Scientist: The target is a bacterial 6-carboxy-5,6,7,8-tetrahydropterin synthase: MSLSTTSEIRVTRVVDFCAAHRYHSDALSEEENARLFGKCHRPHGHGHNYRLEVTVGGPVDPITGMVINLADLDRILREQVIDQLDHSFLNHDIDHFAAVVPTTENIVLWLVDMLEPVLGAIGVSLRHLRLHESDTLFAEVEL

The starting binder is an antibody Fv: VH: EVQLVESGGGLVQPGGSLRLSCAASGYNIKHYKINWVRQAPGKGLEWMGWIIAAGNYAIYADSVKGRFTFSLDTSKSTAYLQMNSLRAEDTAVYYCARENKKRQRSYWGQGTLVTVSS VL: DIQMTQSPSSLSASVGDRVTITCKASQNIGFLLAWYQQKPGKAPKALIYSFNSLESGVPYRFSGSGSGTDFTLTISSLQPEDFATYYCQQSFDKTSTFGQGTKVEIK

Structure prediction before any mutation:
């Protein structure tokens, strides 16, 4: 048995949400914030329609034929991603982003920490996240 | 289930120091503020500040700046409150709490009593 | 600092009464107000967040209203278990402030 039940198959689920944010760091002067972040530093914030691609991996279960039950994956993404981020102002509504600039990169890192343990608890591994801030801009991480 | 449990309270003399602990379970404390709130006997609630793990970033109420320090040990899922130069008016029950900001429940510990007395 | 002033400081009411408690902020805090209930010897229990959203498990007789500087907690039909002290809390910016509390006594 060379390619058997130990082979990893990846499944990707895509979810959408909208959120607003502002780029500001208390470690920087106001002049430095304005210079470095430009329009992203405007005090009332700005928003994006985000698209998140979540890739999990694991063996195909020999009884069910699945890597993961998609209903379970959808529930996890609803609870951990949508319910927290959708229609939020990240700097205020997400405690982490009171201290960390809510860049696309930092949102991806936050999502890894939120999703990895919950997915692991149901027997699959988080393998890749890609977060699109627009049709032409994304950040991603391979795990 | 999310739980917060304070410990380390007790009797201490004026001018002394004490470190309180807030053990968190059921969630990842790395991404959530831990607030400290105190309540002197027979008095109302007083917000003291909060800390989050990222960058050891903390905000303090004016009443405790300079004398009190928040810290976190994410590996032990525990927040700490270091209190120095204690005064009689610091006598209170000390709570740690995670506030509800959106669809997330708030959680409070049971409190730990600090008594500053000769 | 943003000051939060609650009214009244205390009140007495009968089971079944409609009770209102007000909270006034010294400046506009938008919708960033929470309400807490505290019984003697216990930790505070959150009732309402974002001025009018009920915490999970809180009975529907509790409701919040207001905006800006003026906020109200209403108990539509007071029950014996509602004997407690109630606090408002603002979290408008990075800092926070509690009101001084309103003690509700059952006649």
């Amino acid at each position: 048995m060379s390619l058997s039940t130990t082979s990893e198959i990846r499944v990707t689920r895509v979810v959408d949400f909208c959120a607003a944010h502002r780029y500001h760091s208390d470690a920087l002067s106001e002049e430095e914030n304005a210079r470095l972040f430009g329009k992203c530093h405007r005090p009332h914030g700005h928003g994006h329609n985000y698209r998140l691609e979540v890739t999990v991996g694991g063996p195909v279960d020999p009884i069910t034929g699945m890597v993961i039950n998609l209903a379970d994956l959808d529930r996890i993404l609803r609870e951990q991603v949508i319910d927290q981020l959708d229609h939020s102002f990240l700097n205020h509504d997400i405690d982490h982003f009171a201290a960390v600039v809510p860049t696309t990169e930092n949102i991806v890192l936050w999502l890894v920490d939120m999703l990895e343990p919950v997915l692991g608890a149901i027997g699959v591994s988080l393998r890749h996240l890609r977060l699109h801030e627009s049709d032409t801009l994304f950040a991603e991480v391979e795990l | 289930e999310v739980q917060l449990v304070e410990s380390g309270g007790g009797l201490v003399q004026p001018g002394g120091s004490l470190r309180l602990s807030c053990a968190a379970s059921g969630y990842n404390i790395k991404h959530y503020k831990i607030n400290w709130v105190r309540q002197a006997p027979g008095k109302g609630l007083e917000w003291m500040g909060w800390i989050i793990a990222a960058g050891n970033y903390a905000i303090y109420a004016d009443s405790v700046k300079g004398r009190f320090t928040f810290s976190l040990d994410t590996s032990k899922s525990t927040a700490y409150l270091q209190m120095n130069s204690l005064r009689a008016e610091d006598t209170a029950v000390y709570y740690c709490a995670r506030e509800n900001k959106k669809r997330q429940r708030s959680y409070w510990g049971q409190g730990t009593l600090v008594t500053v007395s000769s | 600092d943003i000051q939060m002033t609650q009214s009244p400081s205390s009140l007495s009411a009968s089971v079944g009464d409609r009770v209102t408690i007000t909270c006034k902020a010294s400046q506009n805090i938008g919708f960033l107000l929470a309400w807490y209930q505290q019984k003697p010897g216990k930790a505070p229990k959150a009732l309402i967040y974002s001025f009018n959203s009920l915490e999970s498990g809180v009975p529907y007789r509790f409701s919040g209203s207001g905006s800006g500087t003026d906020f109200t907690l209403t108990i539509s039909s007071l029950q014996p278990e509602d004997f407690a002290t109630y606090y408002c809390q603002q979290s408008f910016d990075k800092t926070s402030t509690f009101g001084q509390g309103t003690k509700v006594e059952i006649k």

What is the site like?

Colleague: It is rich in acidic residues. With each chain numbered sequentially, heavy K30, heavy R103 and light K94 form salt bridges with target D113, D83 and D26, respectively, while heavy K33 and I52 rest against target D95. I call binder residues heavy or light throughout. Every structure and outcome here reflects a computed prediction of the interface, not a measurement.

Scientist: What happens with heavy Y32->L/I52->R?

Colleague: Heavy Y32, in CDR-H1, only grazes target D95, and heavy I52, in CDR-H2, lies against target D95 and H96. The variant ranks far lower than the start. It has no reliable pose, so contacts cannot tell us which mutation is responsible.

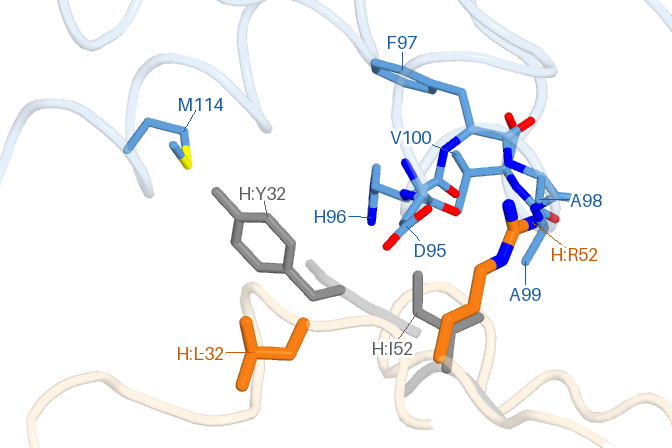
Heavy Y32->L/I52->R near target D95 and H96, with old side chains gray, new ones orange and target residues blue. Only one of the repeated predictions is pictured each time, with dashes for its possible hydrogen bonds; the description keeps to bonds found in a majority of the models.

Scientist: And heavy Y32->V/K101->W?

Colleague: Besides the tyrosine near target D95, this replaces a CDR-H3 lysine that brushes target H92, D93 and D95. The modelled interface deteriorates sharply, leaving the placement uncertain. A bulky, neutral indole may suit those aspartates poorly, or the missing tyrosine may be the problem.

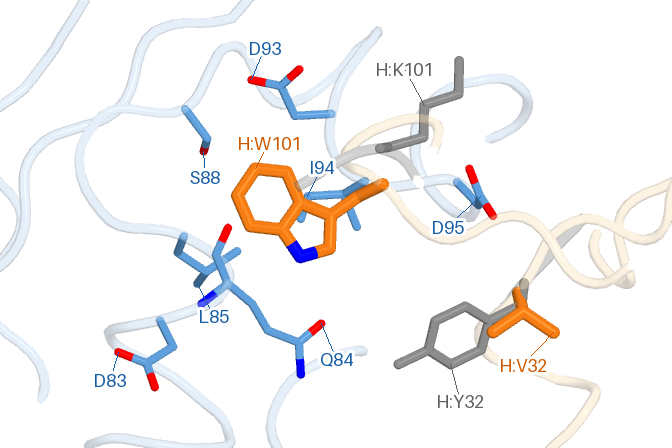
Heavy Y32->V/K101->W near target Q84, D93 and D95.

Scientist: What about heavy Y32->T/K102->H?

Colleague: Heavy Y32 has that same light contact, while heavy K102, in CDR-H3, hydrogen bonds to the backbone of target D86. Predicted affinity decreases greatly, and no dependable pose emerges. Histidine is shorter than lysine and mostly neutral, so it may miss that bond. All three variants lacking heavy Y32 fare badly, which suggests that the ring supports its loop, though each carries a second mutation.

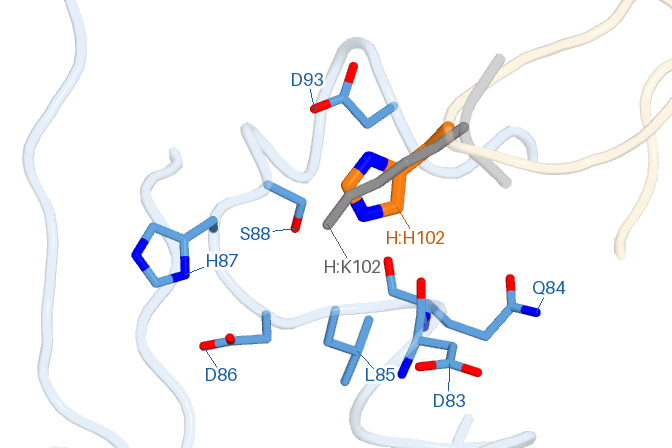
Heavy K102->H near target Q84, D86 and S88.

Scientist: How does heavy I52->Y/K102->E fare?

Colleague: The isoleucine contacts target D95 and H96, and the lysine bonds to the target D86 backbone. The pair is predicted to destabilize the complex severely, with no trustworthy contacts to inspect. Glutamate could be repelled by the nearby target aspartates, and tyrosine could crowd the isoleucine's space.

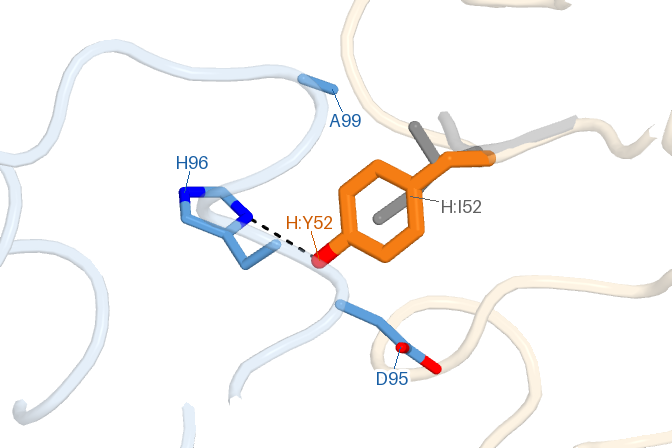
Heavy I52->Y near target D95, H96 and A99.

Scientist: What does heavy I52->V/Y57->F do?

Colleague: Heavy I52 meets target D95 and H96. Heavy Y57, also in CDR-H2, hydrogen bonds to target D26 and leans on D26 and A99. The ranking is essentially unchanged, so the start remains the running best. Valine keeps only target D95, and phenylalanine keeps both packing contacts without the hydrogen bond. Apparently neither the lost methyl nor the hydroxyl is essential.

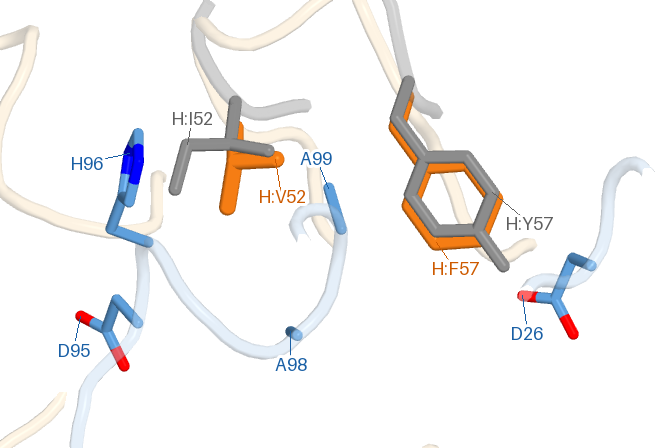
Heavy I52->V/Y57->F near target D26, D95, H96 and A99.

Scientist: And heavy Y57->E/K101->R?

Colleague: These replace the tyrosine bonded to target D26 and the lysine loosely touching target H92, D93 and D95. The modelled interface improves, and this becomes the running best.

Heavy R101 makes a salt bridge with target D95 and a hydrogen bond to the target H92 backbone. Heavy E57 retains contact with target A99 but puts a negative charge beside target D26. Elsewhere, heavy A54 takes over from I52 against target H96, and heavy K102 gains a hydrogen bond to target S88. Arginine's reach and multiple donors plausibly outweigh the glutamate's repulsion, although the two effects are not separated.

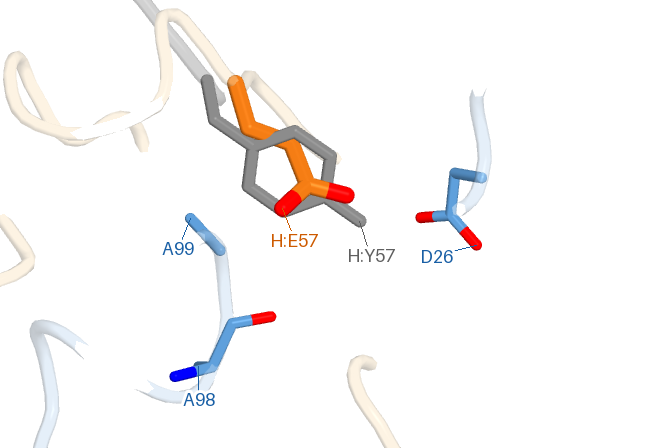
Heavy Y57->E near target D26, A98 and A99.

Scientist: From there, what about heavy G55->W/K102->R?

Colleague: Heavy G55, in CDR-H2, skims target A99 and V100, and heavy K102 bonds to target S88 and the D86 backbone. The modelled interaction gets much weaker, with no settled pose. The loop may need glycine's small size or flexibility, or arginine may fit the lysine's niche poorly despite sharing its charge.

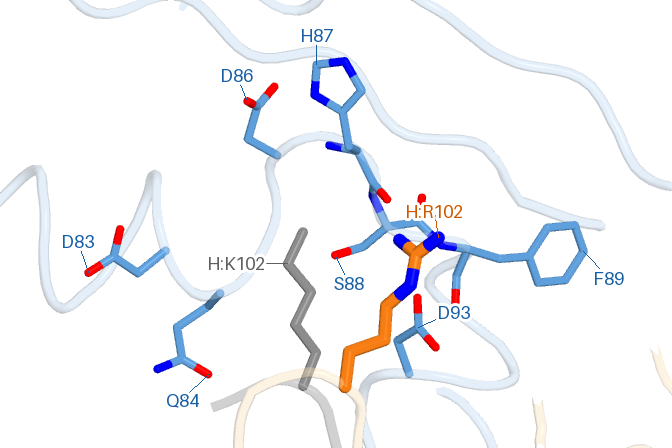
Heavy K102->R near target D86, S88 and D93.

Scientist: How about heavy G55->K/E57->Y?

Colleague: The glycine lies at the edge of target A99 and V100, and the glutamate touches target A99 close to D26. This ranks lower than the running best. Heavy Y57 recovers its hydrogen bond to target D26, but heavy K55 finds no lasting partner. Target H96 passes from heavy A54 back to I52, and heavy K102 trades its bond to target S88 for packing against Q84. Losing glycine may shift the loop, though the tyrosine could contribute.

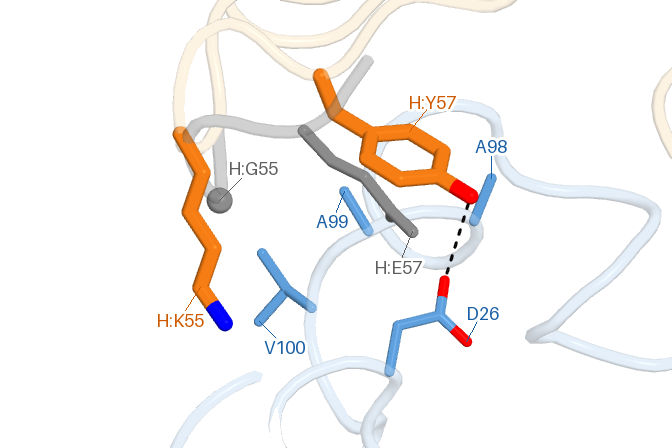
Heavy G55->K/E57->Y near target D26, A99 and V100.

Scientist: What comes of heavy K33->R/light F92->Q?

Colleague: Heavy K33, in CDR-H1, holds target D95 through packing and a backbone hydrogen bond. Light F92, in CDR-L3, has no consistent target contact. Predicted affinity decreases. Arginine preserves the lysine's contacts and glutamine stays unengaged, yet heavy E57 loses target A99 and heavy K102 loses its bond to target S88. Contacts at the mutated positions don't explain this, so the effect may be indirect.

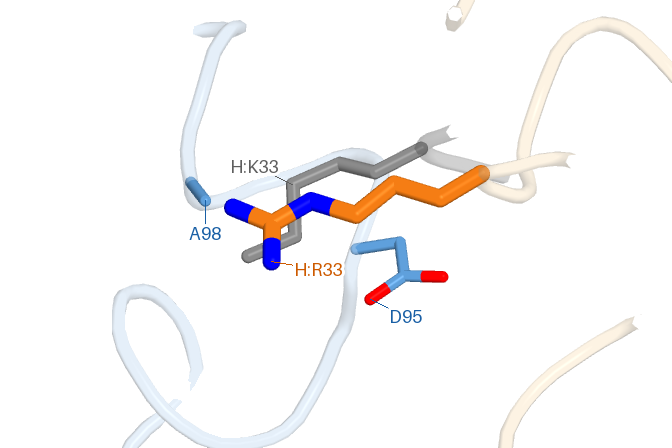
Heavy K33->R near target D95 and A98.

Scientist: And heavy G55->F/K102->S?

Colleague: These replace the glycine beside target A99 and V100 and the lysine bonded to target D86 and S88. The variant ranks far lower and cannot be placed with confidence. Serine is probably too short to span the lysine's partners, and phenylalanine may disturb CDR-H2.

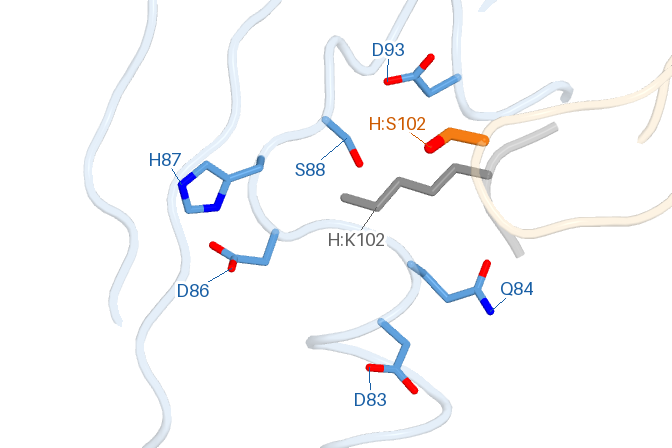
Heavy K102->S near target D86, S88 and D93.

Scientist: What about heavy K30->Q/light K94->S?

Colleague: Heavy K30, in CDR-H1, pairs with target D113. Light K94, in CDR-L3, pairs with target D26 and hydrogen bonds to the target A98 backbone. The mutations are predicted to destabilize the complex greatly, and no convincing pose remains. Neutral side chains cannot supply either salt bridge, so at least one of these lysines is likely an anchor.

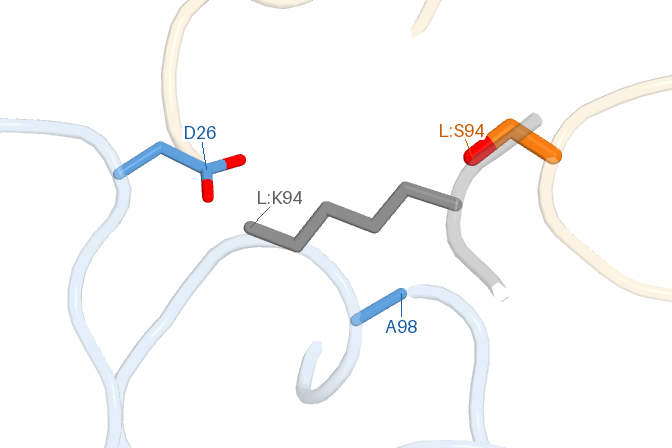
Light K94->S near target D26 and A98.

Scientist: How does heavy E57->V/light L32->F compare?

Colleague: Heavy E57 sits on target A99 with its charge near D26, while light L32, in CDR-L1, makes no regular contact. The modelled interaction gets stronger, and both mutations join the running best. Valine keeps target A99 without the like charge, and light F32 reaches target H92. Heavy K102 now rests against target S88 instead of hydrogen bonding to it. Relief of repulsion and the new ring contact could both help.

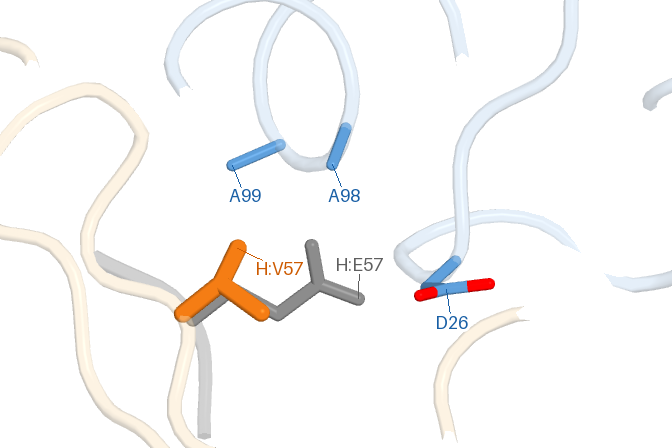
Heavy E57->V near target D26, A98 and A99.

Scientist: What happens with heavy N100->G/light K94->Y?

Colleague: Heavy N100, in CDR-H3, has only glancing contact with target Q84 and D93, whereas light K94 engages target D26 and the A98 backbone. The modelled interface deteriorates. Tyrosine lies against target H24 and A98 but makes neither polar bond, and glycine has no stable contact. Heavy Q104 gains a hydrogen bond to target D95, while heavy K102 loses its packing against target S88. The new contacts may not repay the salt bridge, and glycine may loosen CDR-H3.

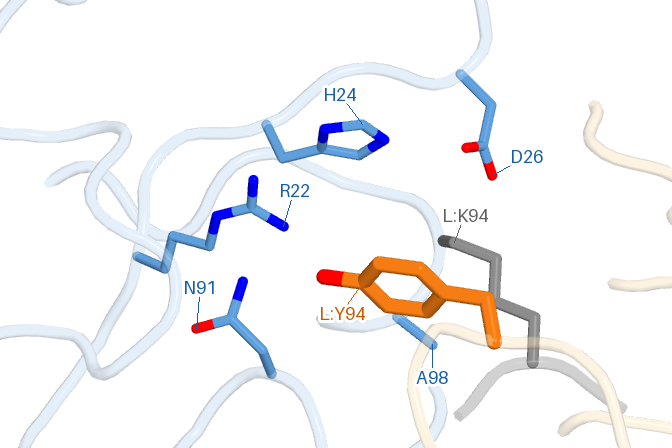
Light K94->Y near target H24, D26 and A98.

Scientist: And heavy V57->R/R103->K?

Colleague: Heavy V57 contacts target A99. Heavy R103, in CDR-H3, only just reaches target D83 in the running best. Predicted affinity increases, so both mutations are carried forward. Heavy R57 keeps target A99 and adds a salt bridge to D26, and heavy K103 packs and forms a salt bridge with target D83. Heavy Q104 also settles against target Q84, while heavy K102 gives up packing against S88. Either salt bridge could account for the gain. At heavy 57, arginine seems to offer both a carbon stem for the alanine and a positive tip for the aspartate.

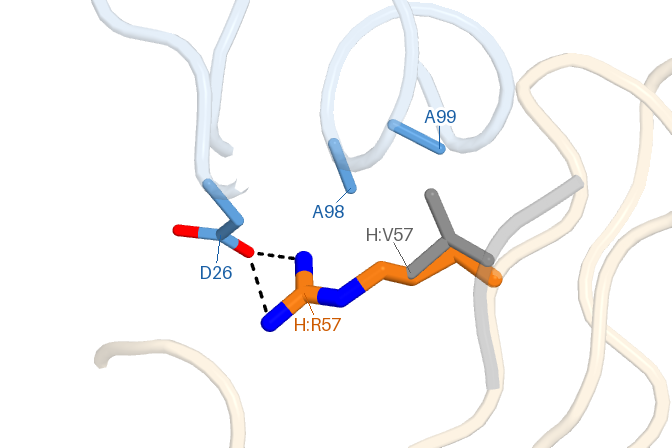
Heavy V57->R near target D26, A98 and A99.

Scientist: What about heavy K102->M/light F92->L?

Colleague: Here heavy K102 has a backbone hydrogen bond with target Q84, bonds to target S88 and the D86 backbone, and lies along target D93. Light F92 grazes target H92. The variant ranks lower. Methionine fits against target Q84, S88 and D93 without hydrogen bonds, and leucine has no persistent contact. Heavy R101 loses its bond to target H92, and heavy K103 lets go of target D83. Methionine resembles lysine in shape but lacks the ammonium group, which may help position the whole loop, though the light mutation could also matter.

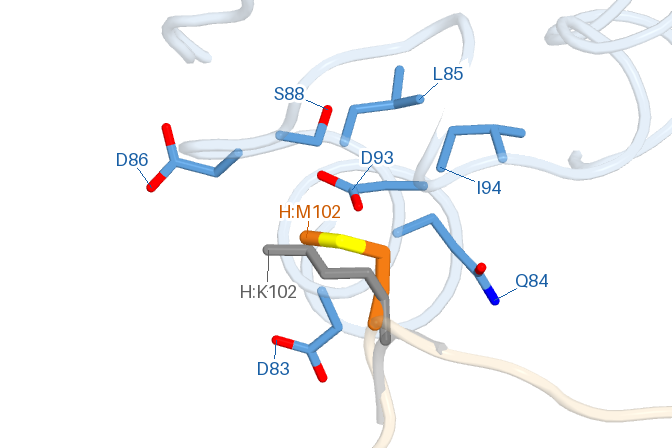
Heavy K102->M near target Q84, D86, S88 and D93.

Scientist: Which design is best overall?

Colleague: The one with heavy Y57->R/K101->R/R103->K and light L32->F. It ranks far higher than the start, and its interface is predicted with confidence.

Its sequence is: VH: EVQLVESGGGLVQPGGSLRLSCAASGYNIKHYKINWVRQAPGKGLEWMGWIIAAGNRAIYADSVKGRFTFSLDTSKSTAYLQMNSLRAEDTAVYYCARENRKKQRSYWGQGTLVTVSS VL: DIQMTQSPSSLSASVGDRVTITCKASQNIGFFLAWYQQKPGKAPKALIYSFNSLESGVPYRFSGSGSGTDFTLTISSLQPEDFATYYCQQSFDKTSTFGQGTKVEIK

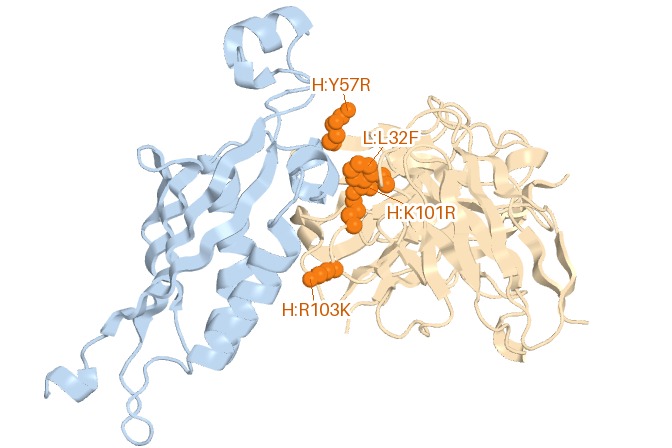
The whole final complex, with the target pale blue, the binder pale orange and side chains that differ from the start as orange spheres.

Scientist: So what does this target want from a binder?

Colleague: The predictions favor positive side chains facing its aspartates: heavy K30 at target D113, heavy K103 at target D83, and heavy R57 and light K94 at target D26. In CDR-H3 they favor long hydrogen bond donors, with heavy R101 reaching the target H92 backbone, heavy K102 reaching target S88 and the D86 backbone, and heavy Q104 meeting target Q84.

Packing completes the modelled interface. Heavy H31 nestles among target H96, W110, D113 and M114, heavy K33 and I52 cover target D95, heavy A54 meets target H96, and an aromatic ring at light 32 meets target H92. Heavy 57 accepts varied side chains that touch target A99.

The predictions discourage replacing heavy Y32, G55 or K102, putting large residues at heavy 52, and removing the charges at heavy K30 and light K94. Those mutations all come in pairs, so each warning is an inference, with the most repeated support for keeping lysine at heavy 102.